# Designing a minibinder for a bacterial DNA repair methyltransferase

The target is a bacterial methylated-DNA--protein-cysteine methyltransferase, an enzyme that repairs DNA by moving methyl groups onto its own cysteine.

Target sequence: MTDKTASELKEYFSGRRKSFDIPLAPQGTQFQRNVWDALCQIPYGETRTYKEIAKAIGKPNASRAVGMANNKNSILLLIPCHRVIGSNGSLVGYAGGIDIKEKLLQLEQNNKFTEE

Starting binder, 75 residues: QEERAKKIMKEFKEKAKKKLPKSKKKPGKNALEVLREAIRMALDFAIKAAPFGDFDSFFDIAGIFVDDFLELIFA

Predicted structure:
């Protein structure tokens, strides 16, 4: 687990890997797990709004709760919570800090069209 | 850049031992939480270690830290 995870993270940091094949079963409430599953469906180099995630899990009025779940107990990078942004494009609410969120989004934009 | 990252790594490893005694006291209880902490610490240290505005150095340093923190926690 650790050797594969470290290797895939380094490939991601270099821009060569766009998705992870590491099995995850994060513990949380059913709502939290539904949010995290929806986050994992956001393609590399794309973003979604908190409202769009709320709609995707069948709770369209829960965008604030989605933001809280997005920032709570997520496994950074492996669950791509950095790909969720505010409706106006703002980079709010990232568990690793907004500086890191900005760098992750830029990495993905720089490599969006690069072959894996 | 490598020499700076190695010095910062050594300093943060010593400080991280104080922050990580919980994981050593409760080994193997939740591998995903331990993984979460390792990634978070690697990214946090990379922010402090990288020259501001140096995008490529940040991710190189984060890769080095993720290896070391995963070994420290999962060993």
């Amino acid at each position: 687990m650790t050797d594969k995870t470290a290797s895939e993270l380094k490939e991601y940091f270099s821009g060569r890997r766009k998705s992870f094949d590491i099995p995850l079963a994060p513990q949380g409430t059913q709502f939290q797990r539904n949010v995290w599953d929806a986050l994992c469906q956001i393609p590399y180099g794309e973003t979604r709004t908190y409202k769009e995630i709320a709609k995707a899990i069948g709770k369209p009025n829960a965008s604030r709760a989605v933001g809280m779940a997005n920032n709570k107990n997520s496994i950074l990078l492996l669950i791509p919570c950095h790909r969720v942004i505010g409706s106006n494009g703002s980079l709010v609410g990232y568990a690793g800090g907004i500086d890191i969120k900005e760098k992750l989004l830029q990495l993905e934009q720089n490599n969006k069209f690069t072959e894996e | 850049q490598e020499e700076r990252a190695k010095k910062i790594m050594k300093e943060f490893k010593e400080k991280a031992k104080k922050k990580l005694p919980k994981s050593k006291k409760k080994p193997g209880k939740n591998a995903l939480e331990v993984l979460r902490e390792a990634i978070r610490m690697a990214l946090d240290f990379a922010i402090k270690a990288a020259p501001f505005g140096d995008f490529d150095s940040f991710f190189d340093i984060a890769g080095i830290f993720v290896d070391d923190f995963l070994e420290l926690i999962f060993a």

The target's site spans an N-terminal helix (Thr2 to Ser14), a later helix (Asp99 to Asn110) and loops including Leu24 to Pro26 and Asn73 to Leu78. The binder faces it with its second and third helices.

Every structure and binding outcome here is computed, not measured. Mutations are always in the binder, and each step builds on and is compared with the best design so far.

## Step 1

Problem: In the model, do glutamine in place of Arg36, leucine in place of Ile39 and arginine in place of Leu70 tighten or loosen the complex?

Solution: They loosen the modelled complex and are dropped. The variant cannot be placed reliably. Originally, Arg36 lies along target Asn73 to Ile75, Ile39 nestles among target Leu9 and Leu76 to Leu78, and Leu70 touches target Ala6. Reshaping or charging these hydrophobic contacts may be costly.

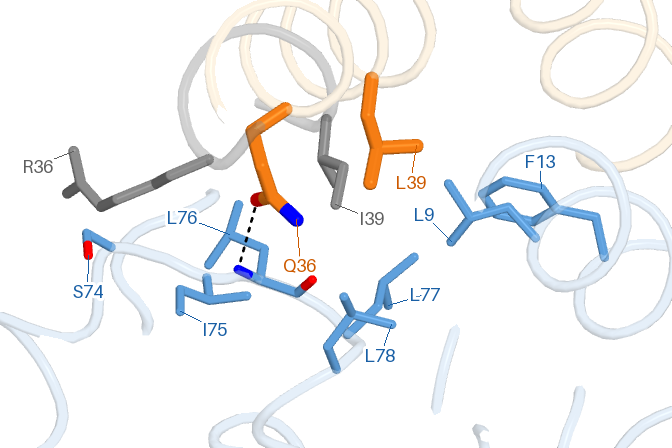
Leucine in place of Ile39 and glutamine in place of Arg36 near target Leu9 and Ser74 to Leu78, with old side chains gray, new ones orange and target residues blue. Throughout, dashed lines are the polar contacts of just the one model drawn; the text counts only contacts that most of the models share.

## Step 2

Problem: With tryptophan in place of Leu32, histidine in place of Phe55 and aspartate in place of Ala62, how well is the binder predicted to bind?

Solution: Probably less well, so the mutations are discarded. No dependable pose emerges. Leu32 originally meets target Leu24, Ala25 and Ile75; Phe55 meets target Lys103, Gln106 and Leu107. Ala62 faces target Phe13, plausibly a poor neighbor for a charge.

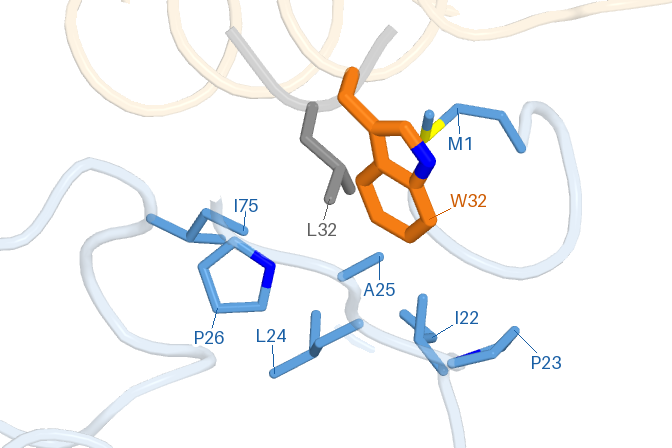
Tryptophan in place of Leu32, near target Leu24, Ala25 and Ile75.

## Step 3

Problem: Would glutamate in place of Leu32 and asparagine in place of Ile47 likely compromise the binder's hold?

Solution: Unlikely; the predicted hold tightens, and both are kept. Glu32 retains leucine's contacts and adds a hydrogen bond to the backbone of target Ala25. Asn47 still touches target Ile100, but hydrogen-bonds to target Asp99 and Lys103, which isoleucine merely rests against. Both ends of helix 2 apparently suit polar groups.

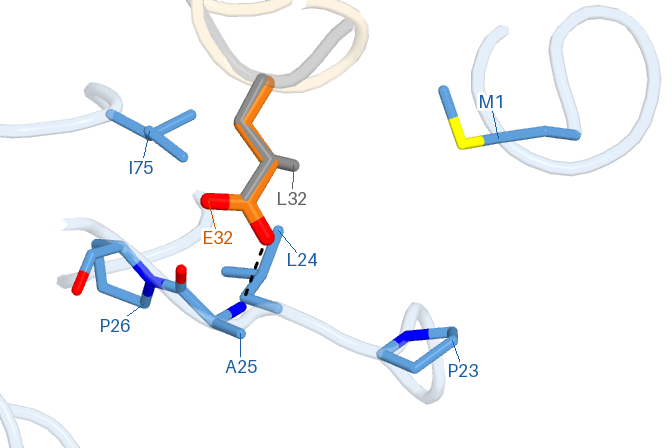
Glutamate in place of Leu32, beside target Leu24, Ala25 and Ile75.

## Step 4

Problem: Is the predicted effect on affinity of glutamate in place of Ala31, leucine in place of Val34 and isoleucine in place of Gly63 positive, negative or null?

Solution: Positive in the model, and all three carry forward. Gly63 only grazes the target, whereas Ile63 covers target Lys10, Phe13 and Ser14. Filling that gap is the likeliest benefit, since position 31 touches target Met1 either way and position 34 has no lasting contact.

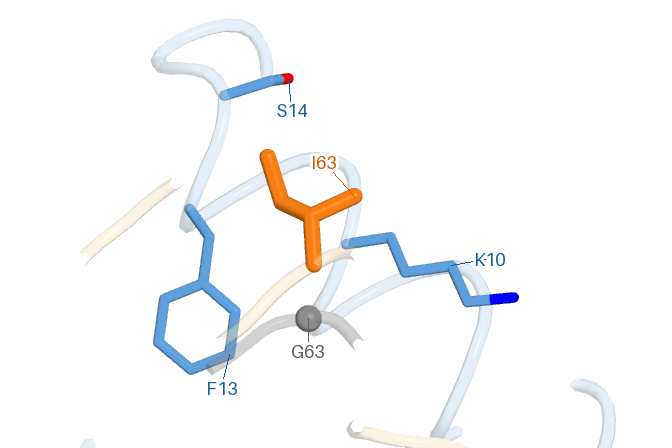
Isoleucine in place of Gly63, beside target Lys10, Phe13 and Ser14.

## Step 5

Problem: With glycine in place of Phe59 and phenylalanine in place of Leu70 as the only differences, would predicted binding remain the same?

Solution: Yes, roughly, in the model; neither is adopted here. Phe59 lies among target Phe13, Lys103, Leu104 and Leu107, while glycine just brushes Phe13. Phe70 extends leucine's contact with target Ala6 to Thr5 and Leu9. A loss and a gain may cancel.

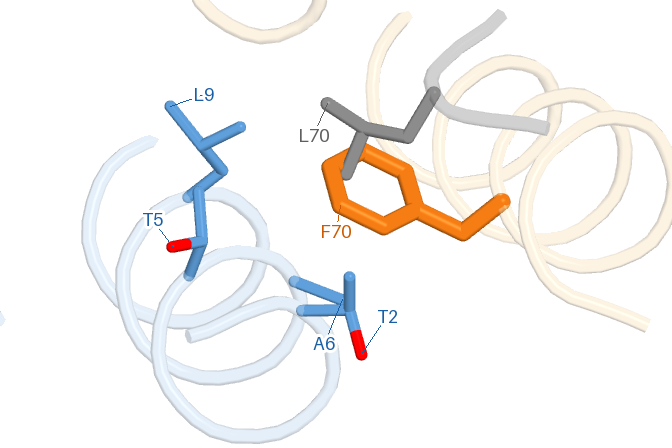
Phenylalanine in place of Leu70, with target Thr2, Thr5, Ala6 and Leu9.

## Step 6

Problem: Do tyrosine in place of Arg36, tyrosine in place of Leu43 and leucine in place of Phe59 raise, lower or preserve predicted binding?

Solution: They lower predicted binding sharply and are rejected. The pose becomes uncertain. Leu43 is enclosed by target Phe13, Leu76, Leu77 and Ile100, where tyrosine's ring and hydroxyl may not fit, though the other mutations could contribute.

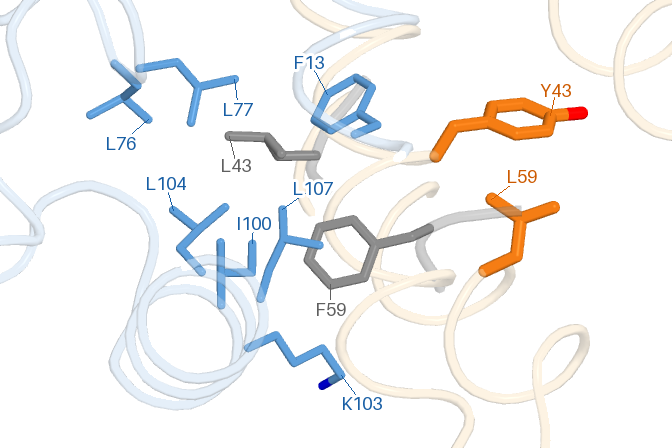
Tyrosine in place of Leu43 and leucine in place of Phe59, overlaid on the earlier pose near target Phe13, Leu77, Ile100 and Leu104.

## Step 7

Problem: In the model, do lysine in place of Pro21, lysine in place of Asp44 and phenylalanine in place of Leu70 tighten or loosen the complex?

Solution: They tighten the modelled complex, and all are kept. Position 21 stays off the interface and position 44 stays at its fringe. Phe70 again spreads across target Thr5, Ala6 and Leu9, now with Phe59 intact. The larger ring probably helps, although the lysines might too.

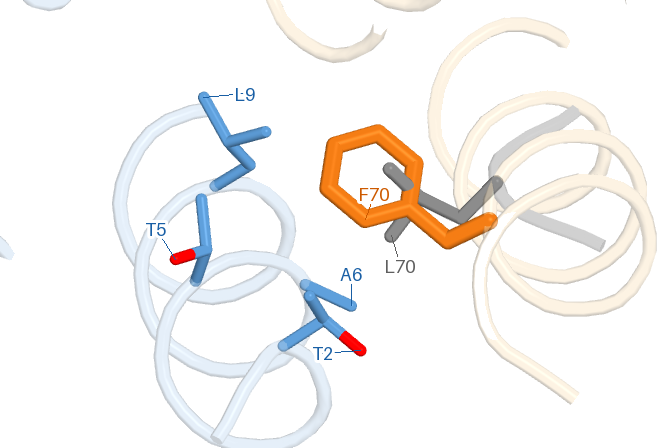
Phenylalanine in place of Leu70, near target Thr5, Ala6 and Leu9.

## Step 8

Problem: With alanine in place of Phe58, tyrosine in place of Phe59 and tryptophan in place of Phe74, how well is the binder predicted to bind?

Solution: Probably far less well, so none is retained. Ala58 gives up target Ile100 and Lys103. Tyr59 hydrogen-bonds to the backbone of target Lys103 but loses target Phe13 and Leu104, while Trp74 simply keeps target Thr2. The new bond seems poor compensation for lost hydrophobic contact.

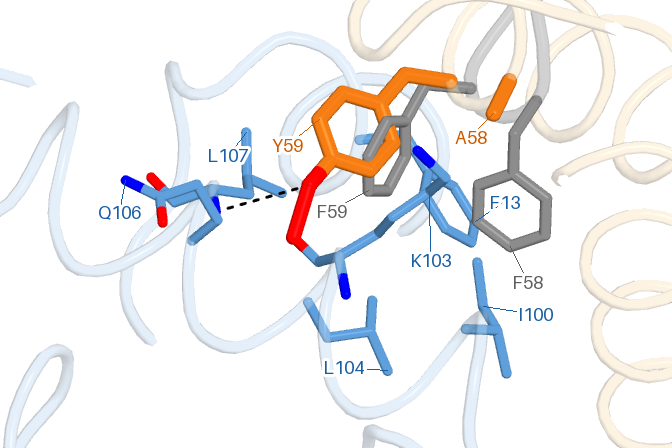
Alanine in place of Phe58 and tyrosine in place of Phe59, near target Phe13, Ile100, Lys103 and Leu107.

## Step 9

Problem: Would threonine in place of Arg36, alanine in place of Gly53 and threonine in place of Ile63 likely compromise the hold?

Solution: Yes, the predicted hold weakens, and they are dropped. Thr36 keeps target Ile75 but loses Asn73 and Ser74, and Thr63 keeps target Lys10 but loses Phe13. Ala53 lacks glycine's faint contact with target Lys103. The shorter threonines probably cover too little surface.

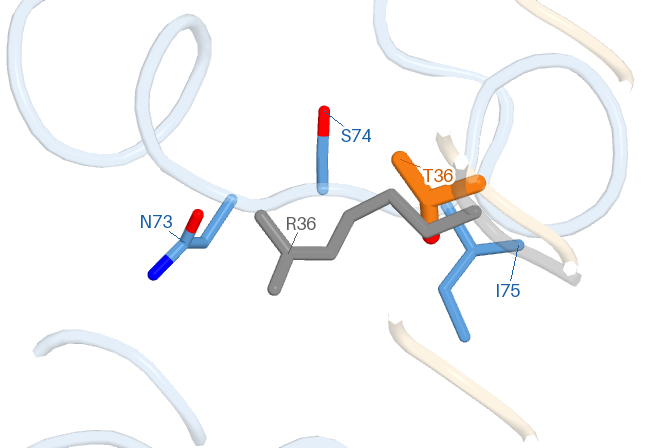
Threonine in place of Arg36, beside target Asn73, Ser74 and Ile75.

## Step 10

Problem: Is the predicted effect on affinity of methionine in place of Glu31, tyrosine in place of Ala62 and glutamine in place of Phe70 positive, negative or null?

Solution: Strongly negative in the model; all are discarded. No trustworthy pose remains. Glu31 is peripheral, but polar glutamine may poorly replace the ring against target Thr5, Ala6 and Leu9, and Tyr62 may crowd target Phe13.

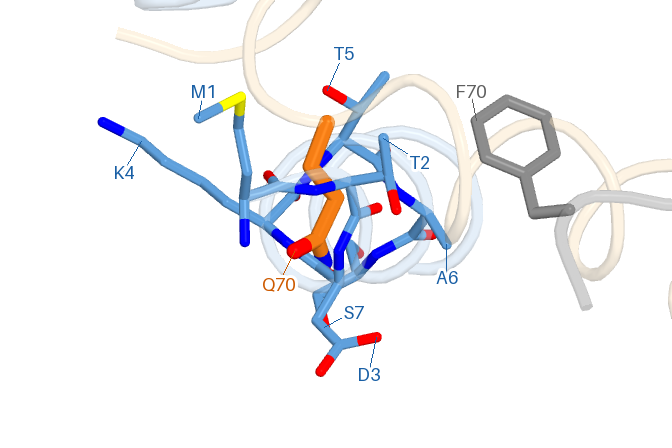
Glutamine in place of Phe70, overlaid on the earlier pose near target Thr2, Thr5 and Ala6.

## Step 11

Problem: With leucine in place of Phe55, tyrosine in place of Ala62 and glutamate in place of Val66 as the only differences, would predicted binding remain the same?

Solution: No, predicted binding falls steeply, and they are rejected. Leu55 loses target Lys103, Gln106 and Leu107; Glu66 loses target Ala6, Leu9 and Phe13. Tyr62 still touches target Phe13, but binder Leu43 no longer does. Added bulk and a charge facing hydrophobic surface may displace helix 3.

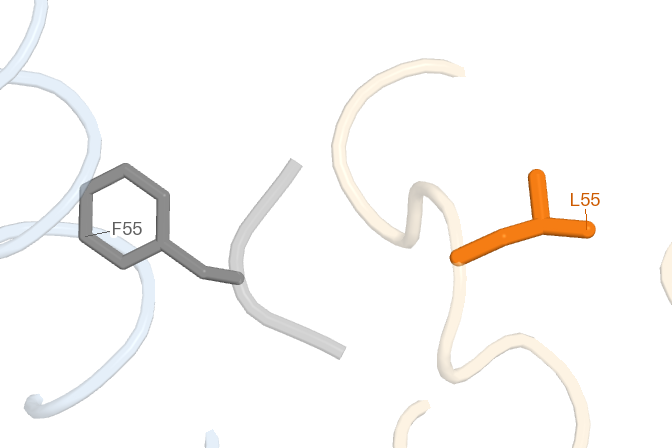
Leucine in place of Phe55, with the old binder overlaid on the new pose and no target residue near enough to draw.

## Step 12

Problem: Do methionine in place of Leu43, isoleucine in place of Val66 and leucine in place of Ile73 raise, lower or preserve predicted binding?

Solution: They raise predicted binding, and all carry forward. Met43 keeps leucine's partners and also reaches target Leu104, presumably through its longer, flexible chain. Ile66 offers more hydrocarbon to the same target Ala6, Leu9 and Phe13. Position 73 stays clear of the target.

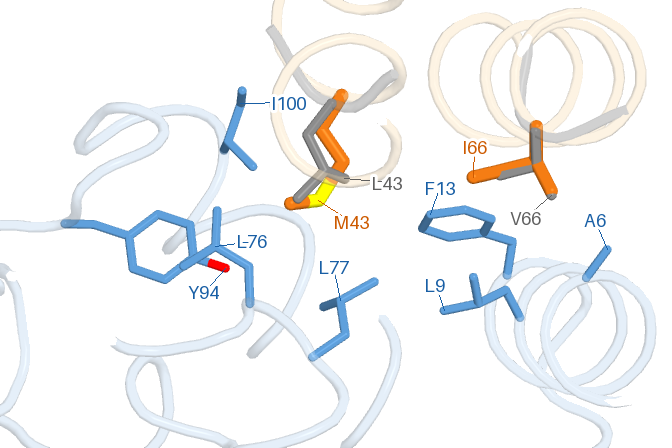
Methionine in place of Leu43 and isoleucine in place of Val66, among target Leu9, Phe13, Leu76, Leu77 and Ile100.

## Step 13

Problem: In the model, do asparagine in place of Arg36, threonine in place of Ile66 and lysine in place of Phe74 tighten or loosen the complex?

Solution: Neither; the modelled complex holds about as well, and they are not adopted. Asn36 loses target Asn73 but hydrogen-bonds to the backbone of target Ser74 and Leu76. Lys74 adds a salt bridge with target Asp3, while Thr66 trades target Phe13 for Lys10. Polar gains may offset hydrophobic losses.

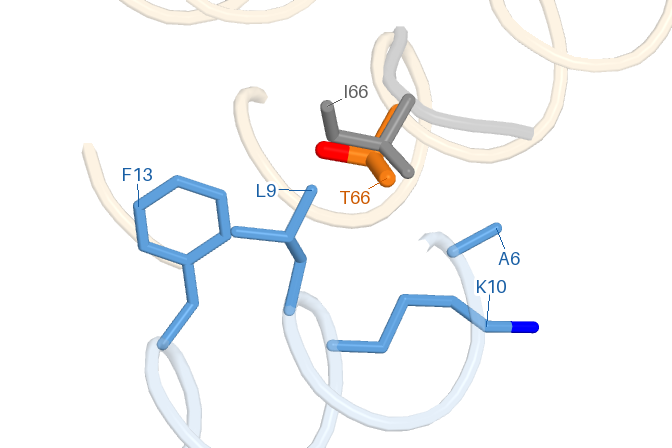
Threonine in place of Ile66, with target Ala6, Leu9, Lys10 and Phe13.

## Step 14

Problem: With leucine in place of Phe59, asparagine in place of Asp67 and methionine in place of Phe70, how well is the binder predicted to bind?

Solution: Probably much less well, so they are dropped. Leu59 retains only target Leu107, Met70 loses target Leu9, and neutral Asn67 forfeits the salt bridge with target Lys10. These losses along helix 3 probably add up.

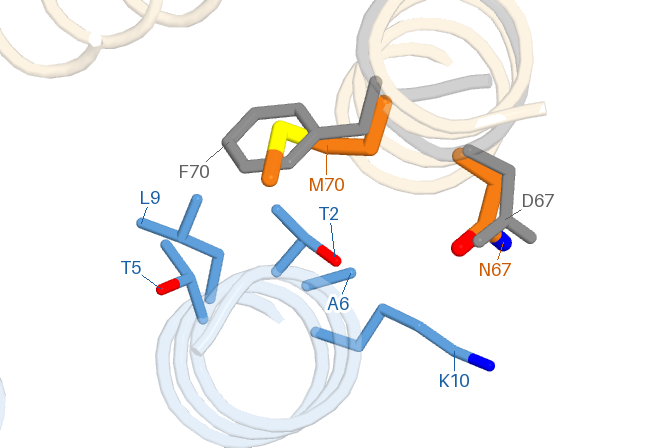
Methionine in place of Phe70 and asparagine in place of Asp67, near target Thr5, Ala6, Leu9 and Lys10.

## Step 15

Problem: Would serine in place of Asn30, leucine in place of Met43 and glutamate in place of Asp67 likely compromise the hold?

Solution: Yes, the predicted hold weakens greatly, and none is kept. Leu43 no longer reaches target Leu104, and binder Gly53 loses its backbone hydrogen bond to target Lys103. Yet Glu67 preserves the salt bridge and position 30 remains off the interface, so contacts hardly explain so large a drop.

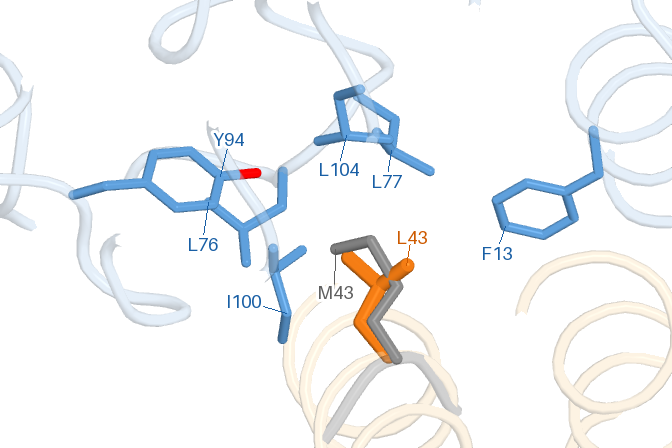
Leucine in place of Met43, among target Phe13, Leu76, Leu77, Ile100 and Leu104.

## Step 16

Problem: Is the predicted effect on affinity of arginine in place of Glu32, glutamine in place of Arg36 and leucine in place of Ile63 positive, negative or null?

Solution: Strongly negative in the model; all are rejected. Gln36 gains a hydrogen bond to the backbone of target Leu76, and Leu63 keeps isoleucine's partners. Arg32 is the likeliest cause: it loses target Ala25, being unable to accept a hydrogen bond as glutamate can.

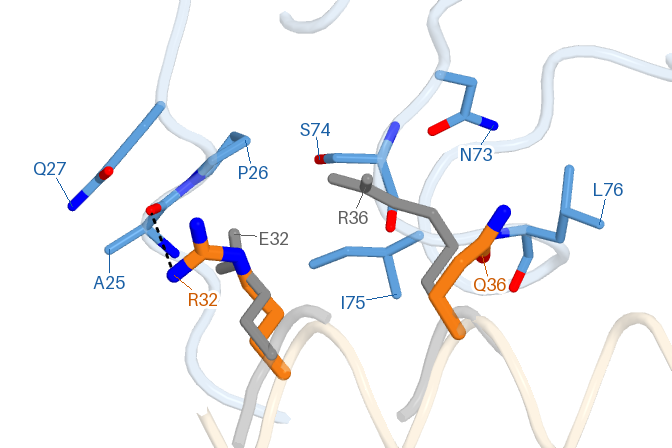
Arginine in place of Glu32 and glutamine in place of Arg36, near target Ala25 and Asn73 to Leu76.

## Step 17

Problem: With isoleucine in place of Leu35, valine in place of Ile39 and glutamine in place of Asp67 as the only differences, would predicted binding remain the same?

Solution: No, predicted binding decreases, and they are discarded. Ile35 loses target Ile75, and the shorter Val39 loses target Leu78. Gln67 reduces the salt bridge with target Lys10 to a hydrogen bond. Each plausibly costs something.

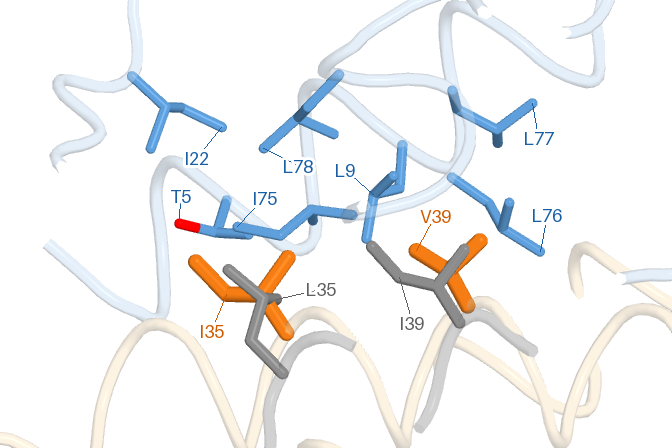
Valine in place of Ile39 and isoleucine in place of Leu35, near target Thr5, Leu9 and Ile75 to Leu78.

## Step 18

Problem: Do lysine in place of Glu37 and glutamate in place of Phe52 raise, lower or preserve predicted binding?

Solution: They lower predicted binding markedly and are dropped. Neither position steadily touches the target, so direct contacts offer no explanation. Binder Gly53 loses its bond to target Lys103 and binder Phe55 loses target Leu107, suggesting that Phe52 may support their loop.

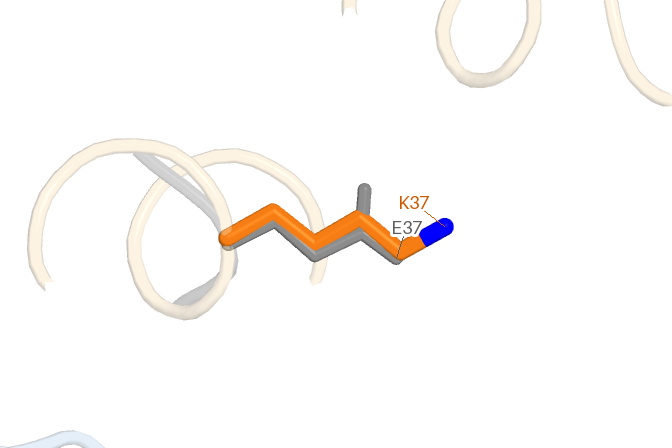
Lysine in place of Glu37, with no target residue near enough to draw.

## What this target wants

The best design comes from step 12 and includes the mutations of steps 3, 4 and 7. It is predicted to bind far better than the start, with a confidently modelled interface.

Final binder: QEERAKKIMKEFKEKAKKKLKKSKKKPGKNEEELLREAIRMAMKFANKAAPFGDFDSFFDIAIIFIDDFFELLFA

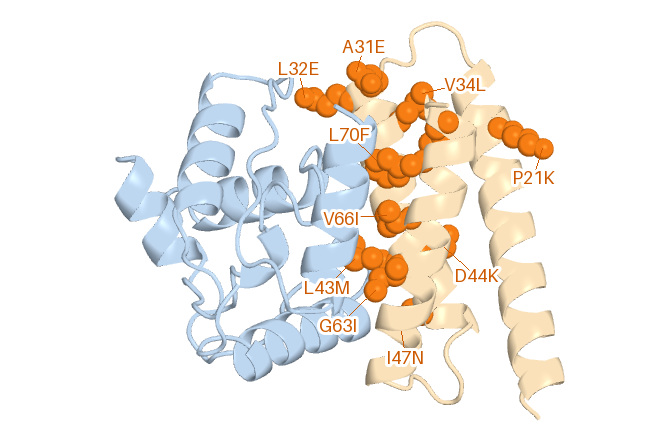
The final complex, with the target pale blue, the binder pale orange and side chains that differ from the start as orange spheres.

Mutations come in groups, so individual preferences are inferences. The predictions favor a hydrophobic center: binder Ile39 and Met43 against target Leu76, Leu77 and their neighbors, with Ile63, Ile66 and a small Ala62 around target Phe13. They favor phenylalanine at binder positions 55, 58 and 59 along the target's later helix, and at 70 against its N-terminal helix.

At the edges, they favor polar partners: binder Glu32 for the backbone of target Ala25, Asn47 for target Asp99 and Lys103, and Asp67 for target Lys10. Binder positions 36 and 74 appear to tolerate some polar alternatives.

The predictions argue against bulk at binder position 62, charge at 62 or 66, tyrosine at 43, arginine at 32 and trimming the central hydrophobic side chains without compensation. Even residues that do not touch the target, such as binder Phe52, may matter by holding the binder in shape.